# Mutating an antibody Fv against immunity protein 50

A lone arginine stands out in an otherwise acidic and hydrophobic site on immunity protein 50, from a polymorphic toxin system of Sphaerotilaceae. Nearby, a short helix exposes leucines and a valine between loops rich in aspartate and glutamate.

Target: MADRPDLLDYVLFFETEPEWVHSEGWYYGARFSTQRGMDRIIATIAPDEAEFSFEWWQGELLRVRLSSVMASGWEIESSAAKELLRVSFNDERVKFCELQLKPHVRVEWGMSW

Starting Fv: VH: QVQLVQSGGGLVKPGGSLRLSCAASGFNFTVYPISWIRQAPGKGLEWVSDISPDKGKTEYADFVKGRLTISRDNVKNSMYLHMNSLRVEDTAVYYCARGLLHFGVWGQGTLVTVSA VL: EIVMTQSPGTLSLSPGETATLSCRASQMIRPFLLAWYQQRRGQAPRLLIYGASKRATDTPDRFRGSGSGTDFILTISRLEPEDFAVYYCQYRRRNHATFGQGTKLEIK

Predicted starting complex, target first:
Amino acid sequence: MADRPDLLDYVLFFETEPEWVHSEGWYYGARFSTQRGMDRIIATIAPDEAEFSFEWWQGELLRVRLSSVMASGWEIESSAAKELLRVSFNDERVKFCELQLKPHVRVEWGMSW
Amino acid sequence: QVQLVQSGGGLVKPGGSLRLSCAASGFNFTVYPISWIRQAPGKGLEWVSDISPDKGKTEYADFVKGRLTISRDNVKNSMYLHMNSLRVEDTAVYYCARGLLHFGVWGQGTLVTVSA
Amino acid sequence: EIVMTQSPGTLSLSPGETATLSCRASQMIRPFLLAWYQQRRGQAPRLLIYGASKRATDTPDRFRGSGSGTDFILTISRLEPEDFAVYYCQYRRRNHATFGQGTKLEIK
């Protein structure tokens, strides 16, 4: 199996322990809630269910909601100025989603036709 | 009640082996990381190792040098520290503790004495 | 590698006084990774403060954590007899946890 981020990697990325963990193992579901200034991210990581979802809130306003069941790869990129989660998908059109938490909250996804 | 109860320990000669046990109750053991932390007589705390709930993921302090092995048995809700090639400087109270970033639940400690 | 240095090594005070304990990191660290522990004689350590400033369950409000960057402080107001113990700071990084060497708070 390819090395994927473990639970501690996600705890360090989100800067918090998960608020919920699946009883049979975190890799069936772990939910994180993290705050960056006005930005709140609520994300669910479930590598063994191929699931990635999150909500991005600014104050009380929901800006982005993503739900996915085709996640095939998971990478965390950390440097002095950057914290980024890249999720790859096994899909014809949607190729990846990137959730950045540093230097600021940013979301990007890539598609092909 | 959330508890970690330790057993094992004792007196061994240099080069000897020992197994420490840490039994959990009152929480879902299978989803928590557990660590070993030791304290030599009159000294401070020193992290030894942990085992994550992720499959087979372990970490060890550099001074371990392959002599200590951590394992877990989720059926028995127990964690073990297998100690080999013990040295006099391994003499310490060994604690098991639950946590990721910080250690919120501690066992009572088990004394290991390595003496000729 | 980050070294956590506590000062003073020993602090002698009387009940009712305020103790100020220092923990200095050799490099800047993020506060959410810092914790403080109390260890009374003959007992296992007990978590007091996590995330540099958040009190753990059952930690009295006279215990306050603060600091950022390289300098972190544990303040214990209105010292009680049971507060005379050894205190450790602790930092977590990806593959290792590091404790300071401890500060002994003893009765004058």

All structures and binding outcomes here are model predictions, not measurements. Numbering is sequential along each chain. Fv residues are marked VH or VL, and each mutant is compared with the parent, the best design so far.

At the start, VH Leu100, VH Leu101 and VL Arg94 lie against the target's helix. CDR-H1 and CDR-H2 reach the region around target Ser23 and Tyr27, while CDR-L1 meets target Glu15.

## 1. VH Lys55Met and VH Leu101Ile

This mutant ranks level with the parent, which stays. VH Met55 gives up the lysine's salt bridge to target Asp48 and its contact with Tyr27, while VH Ile101 still rests on target Val11. New CDR-L1 contacts with target Leu12 and Thr16 may offset the loss.

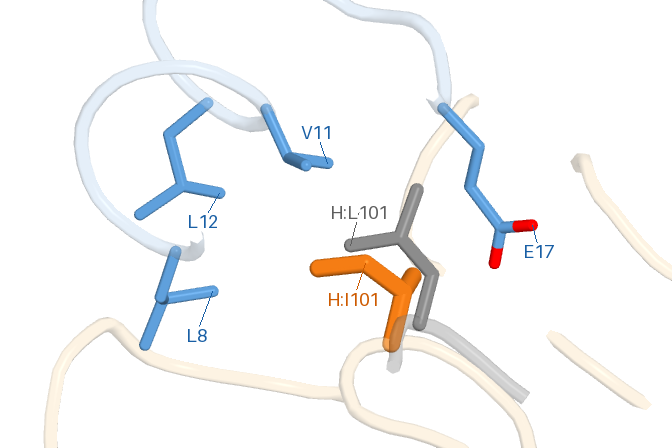
VH Leu101Ile near target Val11 and Leu12, with the old side chain gray, the new one orange and the target blue. Each close-up shows one of several predicted models, with close polar atoms joined by dashes; the text goes by what most predictions agree on, which may be fewer bonds.

## 2. VL Arg93Gln and VL His96Ser

The pair ranks better and is carried forward. Neither original CDR-L3 residue holds a steady contact; afterwards VL Gln93 only grazes target Leu8 and VL Ser96 still has no partner. The contacts explain neither the gain nor which mutation supplies it.

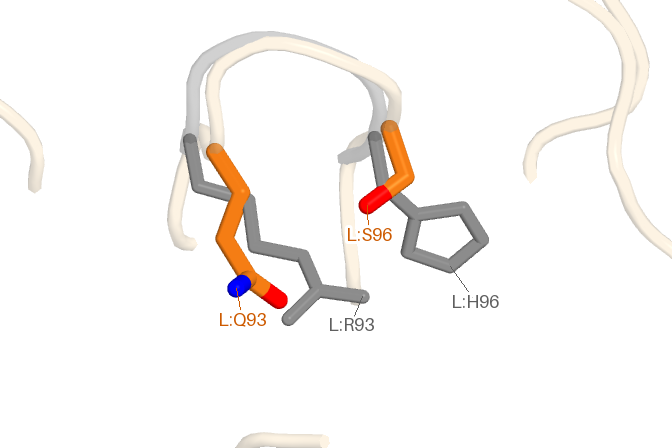
VL Arg93Gln and His96Ser, with no target residue close enough to draw.

## 3. VH Leu101Ile and VL Arg30Asn

Predicted binding is much weaker, and the pair is dropped. VL Arg30 forms salt bridges with target Glu15 and Glu83, whereas asparagine offers just a hydrogen bond to Glu15. VH Ile101 keeps target Val11 and adds Leu12, but CDR-H2 loses contacts with target Trp26 and Tyr27. The isoleucine's earlier tolerance casts suspicion on the asparagine, though neither is tested alone.

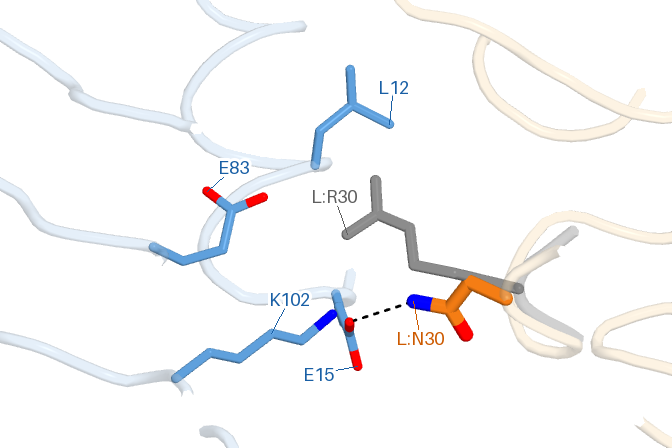
VL Arg30Asn near target Glu15, Glu83 and Lys102.

## 4. VL Gln93Ile

The ranking hardly moves, so glutamine stays. Isoleucine loses the faint touch on target Leu8. Elsewhere, VH Leu101 gains a backbone hydrogen bond to target Glu17 and VL Arg94 slips off target Leu12. VL position 93 seems too peripheral to reward a hydrophobic side chain.

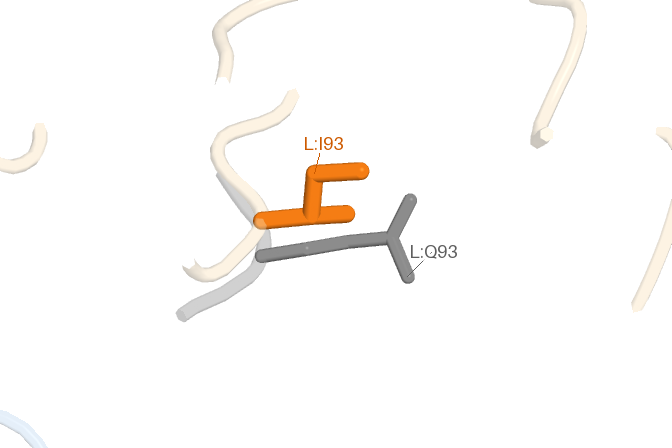
VL Gln93Ile, with no target residue within drawing range.

## 5. VH Asp54Leu and VH Leu101Tyr

By the model, this mutant is far less likely to bind, and it is discarded. In the parent, VH Asp54 hydrogen-bonds to target Trp26, despite lying near the like-charged Asp6, and VH Leu101 covers target Val11. The mutant cannot be placed reliably. Leucine cannot make that hydrogen bond and tyrosine may crowd the helix, so either could be responsible.

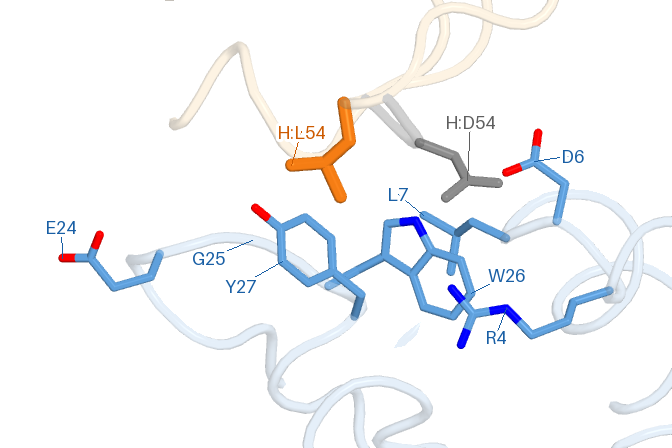
VH Asp54Leu near target Arg4, Asp6, Trp26 and Tyr27.

## 6. VH Val31Leu

Predicted binding is essentially unchanged, and the parent stands. The longer CDR-H1 side chain keeps target Val21 and exchanges Ser23 for Gly25, apparently an even trade.

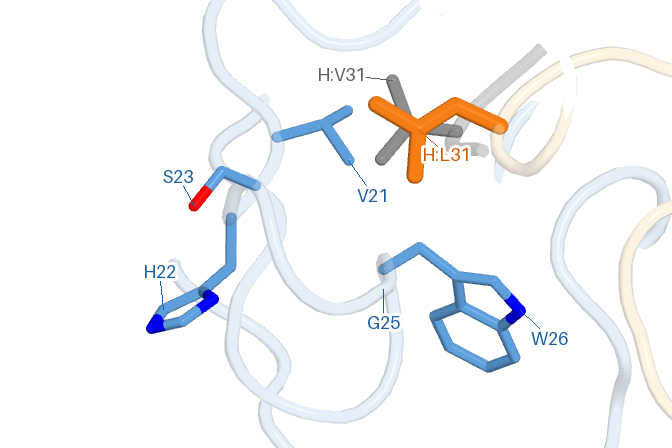
VH Val31Leu beside target Val21, Ser23 and Gly25.

## 7. VH Pro53Thr

This mutant ranks about the same and is not kept. Proline brushes target Leu7 and Tyr27; threonine brushes Trp26 and Tyr27. Next door, VH Asp54 swaps its hydrogen bond to target Trp26 for a salt bridge with Arg4, which suggests it has interchangeable partners.

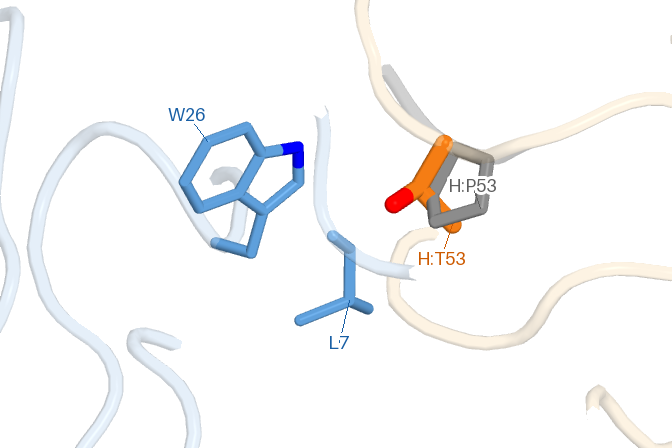
VH Pro53Thr near target Leu7 and Trp26.

## 8. VH Lys55Trp

Tryptophan leaves the ranking much as it was, and lysine stays. The lysine lies against target Tyr27 and pairs with Asp48, but also sits near the positive Arg4. Tryptophan sheds both the attraction and the repulsion and only skims Tyr27. As with methionine, the salt bridge looks dispensable.

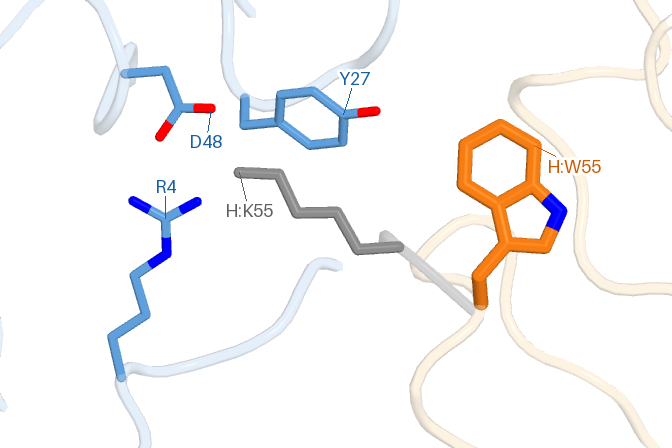
VH Lys55Trp near target Arg4, Tyr27 and Asp48.

## 9. VH Leu101Arg

This mutation is predicted to weaken binding severely and is rejected. The leucine sits on target Val11, while the arginine mutant finds no convincing binding mode. Although target Glu17 is nearby, this spot probably needs a compact hydrophobic group, consistent with the tolerated isoleucine in mutant 1 and the poor showing of the tyrosine mutant.

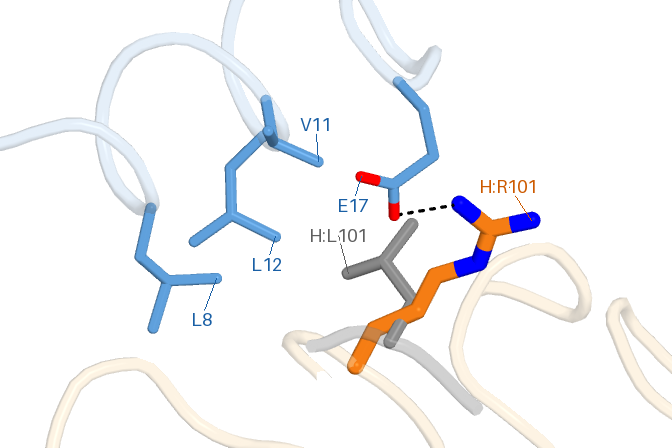
VH Leu101Arg beside target Leu8, Val11, Leu12 and Glu17.

## 10. VL Phe32Tyr and VL Arg92Tyr

The double mutant ranks lower, so the parent remains. VL Phe32 touches target Leu12 and Glu15, but tyrosine keeps only Glu15. VL Tyr92 grazes target Leu8, as the arginine does, and also Leu12. VH Lys55 loses its contacts too. Poorer cover of the helix may contribute, but the two mutations cannot be separated.

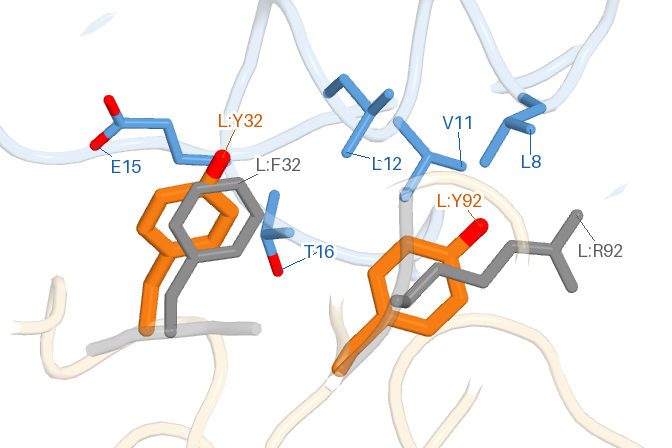
VL Phe32Tyr and Arg92Tyr near target Leu8, Leu12 and Glu15.

## 11. VL Phe32Asp and VL Arg92Gly

These mutations rank far worse and are set aside. VL Asp32 loses the ring's contact with target Leu12 and puts a negative charge against Glu15. VL Gly92 no longer reaches target Leu8, and VH Leu100 leaves target Val11. Repulsion and lost hydrophobic packing plausibly compound each other.

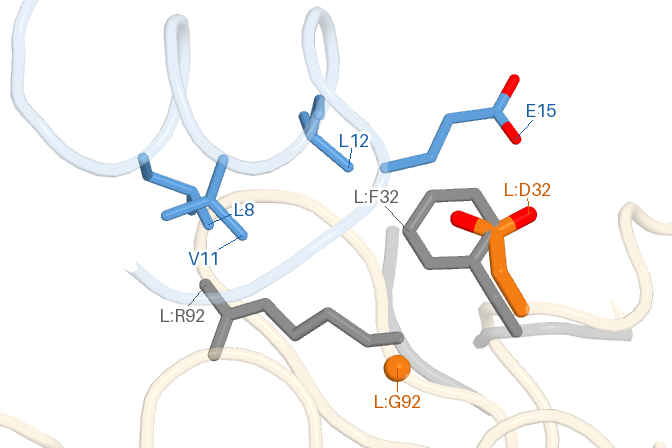
VL Phe32Asp and Arg92Gly near target Leu8, Leu12 and Glu15.

## 12. VH Val31Leu and VH Gly104Glu

Predicted binding is stronger, and this becomes the parent. VH Leu31 touches target Ser23 and Gly25, where valine touches Val21 and Ser23. VH position 104 has no steady contact as either residue. Since the leucine alone is neutral, the gain seems to need the glutamate, by itself or in combination, though the contacts do not show why.

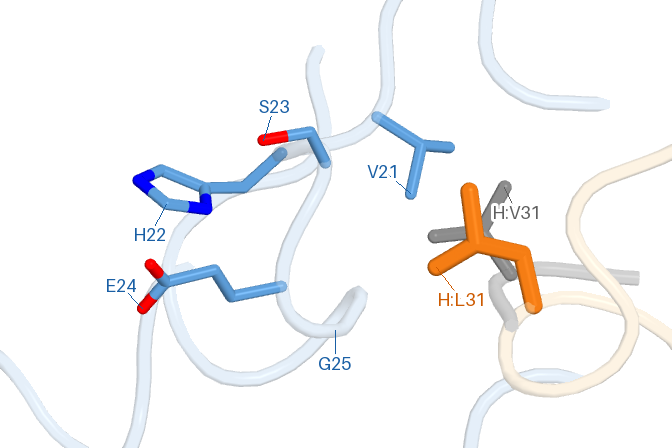
VH Val31Leu beside target Ser23, Glu24 and Gly25.

## 13. VL Arg30Leu

The mutant ranks higher and is adopted. The arginine's salt bridges to target Glu15 and Glu83 disappear, as does its hydrogen bond to the Leu12 backbone, but so does its proximity to the positive Lys102. Leucine simply lies against Glu15. VL Arg92 settles onto target Leu8, while CDR-H1 trades target Ser23 and Gly25 for Glu24.

Asparagine also removes the charge, yet its mutant fares badly, so relief of repulsion is probably not the whole story. Nonpolar packing along the glutamate's side chain may be what helps.

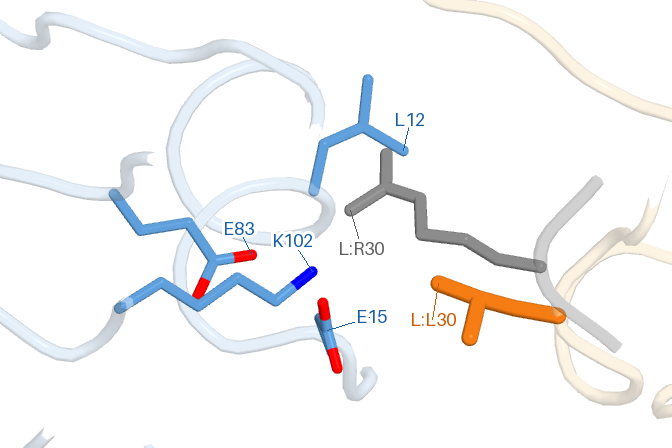
VL Arg30Leu near target Leu12, Glu15, Glu83 and Lys102.

## 14. VL Arg94Ile

Isoleucine is predicted to weaken binding, and arginine is retained. Both lie against target Asp9 and Leu12, and isoleucine adds Leu8, but the salt bridge to Asp9 is gone. VH Lys57 also loses its hydrogen bond to the target Arg4 backbone. Here extra packing apparently cannot replace the charge pair.

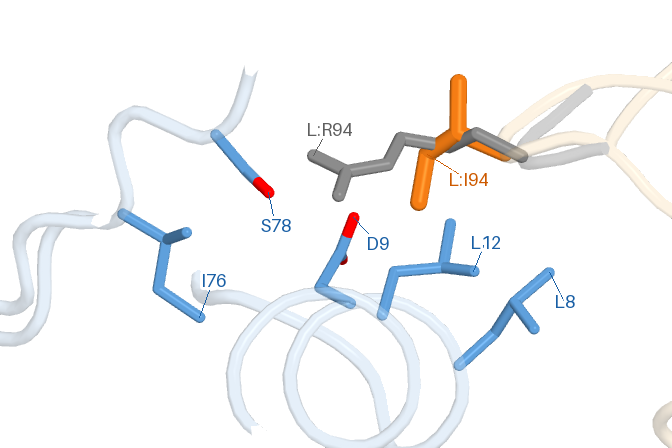
VL Arg94Ile beside target Leu8, Asp9 and Leu12.

## 15. VH Leu100Arg and VL Phe32Arg

The model finds this mutant much less likely to bind, and it goes no further. In the parent, VH Leu100 covers target Leu7 and Leu8, and VL Phe32 covers target Val11, Glu15 and Thr16. With both arginines, the placement is too uncertain to read contacts. Even on an acidic target, charges probably suit this hydrophobic patch poorly.

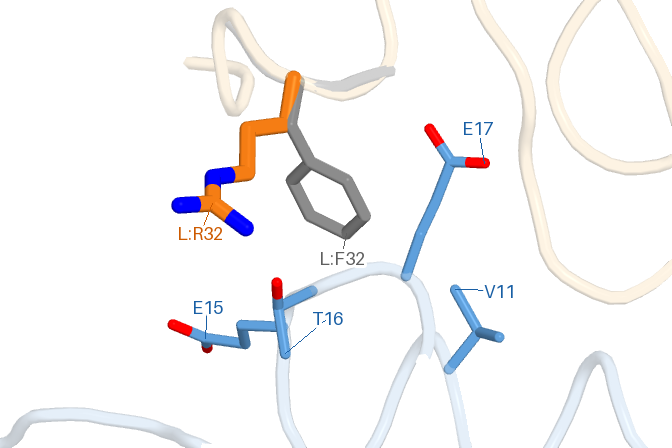
VL Phe32Arg laid onto the parent's pose, near target Val11, Glu15 and Glu17.

## 16. VH Leu31Gly and VH Ser52Asp

This pair ranks far lower and is dropped. VH Gly31 loses the leucine's contact with target Glu24, leaving only glancing touches. VH Ser52 skims target Asp6, whereas aspartate presses a like charge against it, albeit with a hydrogen bond to Trp26. CDR-L1 loses contacts with target Val11 and Glu15 as well. Both the repulsion and the missing side chain could contribute.

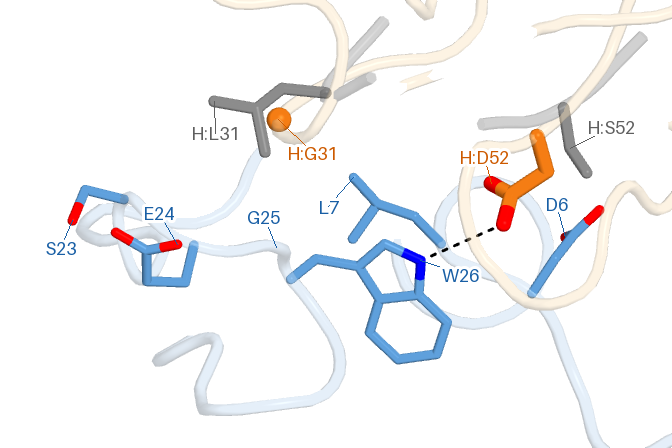
VH Ser52Asp and Leu31Gly near target Asp6, Glu24 and Trp26.

## 17. VH Lys55Glu and VH Leu100Phe

Predicted binding is weaker, and the parent is kept. VH Glu55 removes the like charge near target Arg4 but gains no partner. VH Phe100 extends the leucine's reach from target Leu7 and Leu8 to Val11 and Glu17. Meanwhile, VH Asp54 and Lys57 let go of target Arg4, and VH Glu104 comes close to the like-charged target Glu17. The larger ring may shift the Fv, but it is not tested alone.

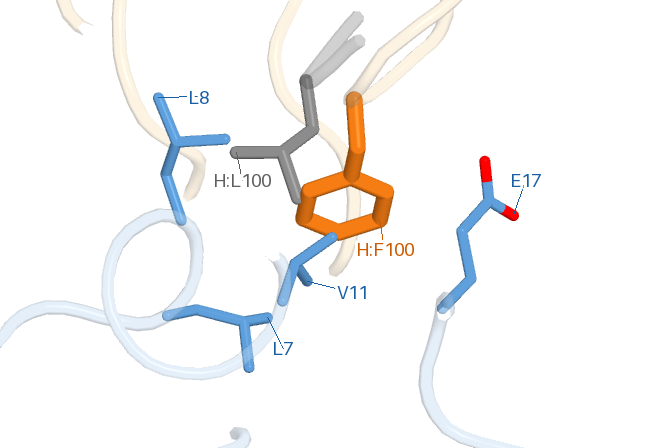
VH Leu100Phe against target Leu7, Leu8, Val11 and Glu17.

## 18. VH Lys55Leu and VL Arg94Asn

The mutant ranks worse, leaving the parent in place. VH Leu55 escapes the repulsion from target Arg4 but makes no steady contact. VL Asn94 keeps target Leu12 and loses Asp9, salt bridge included, and VH Leu31 leaves target Glu24. Since VH position 55 tolerates other uncharged residues and VL Arg94Ile also ranks lower, the missing arginine is the likelier cause.

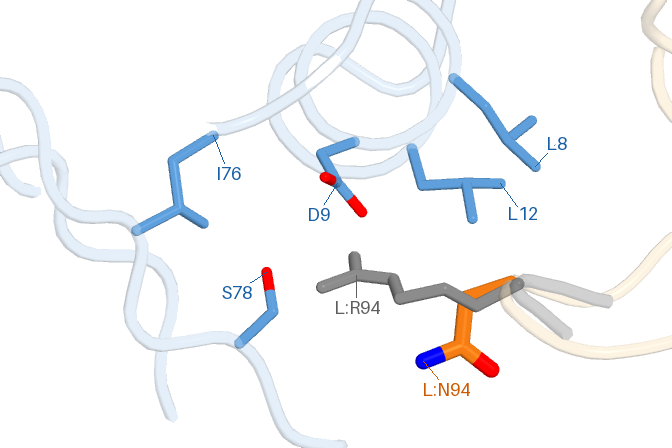
VL Arg94Asn beside target Leu8, Asp9 and Leu12.

## The best design and what the target favors

Mutant 13 is the best overall, ranking far better than the start with a confidently predicted interface. It carries VH Val31Leu and Gly104Glu, and VL Arg30Leu, Arg93Gln and His96Ser.

Final Fv: VH: QVQLVQSGGGLVKPGGSLRLSCAASGFNFTLYPISWIRQAPGKGLEWVSDISPDKGKTEYADFVKGRLTISRDNVKNSMYLHMNSLRVEDTAVYYCARGLLHFEVWGQGTLVTVSA VL: EIVMTQSPGTLSLSPGETATLSCRASQMILPFLLAWYQQRRGQAPRLLIYGASKRATDTPDRFRGSGSGTDFILTISRLEPEDFAVYYCQYRQRNSATFGQGTKLEIK

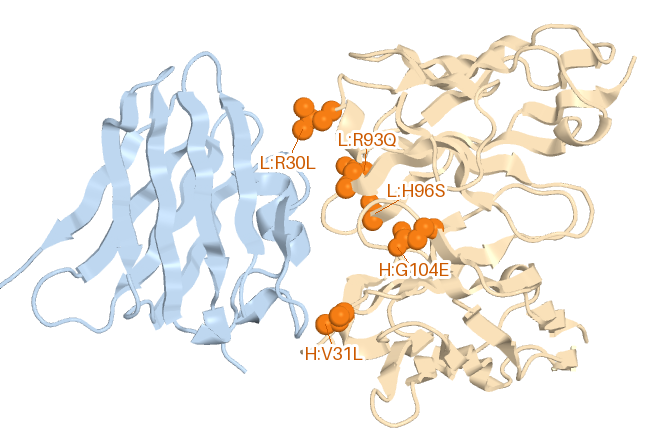
The final complex, with the target pale blue, the Fv pale orange and side chains that differ from the start as orange spheres.

The predictions favor hydrophobic cover for target Leu7, Leu8, Val11 and Leu12, supplied mainly by VH Leu100, VH Leu101, VL Phe32 and VL Leu33. At the edges, they favor VL Arg94 paired with target Asp9, and leucine at VL position 30 against target Glu15. VH Asp54 and Lys57 hold target Arg4 in the final model, though neither is tested alone. VH positions 53 and 55 and VL position 93 appear more forgiving.

The predictions disfavor arginine at VH position 101 and removal of VL Arg94. Less certainly, since the evidence comes from paired mutations, they warn against other charged or bulkier residues over the hydrophobic patch, and against new aspartates facing target Asp6 or Glu15.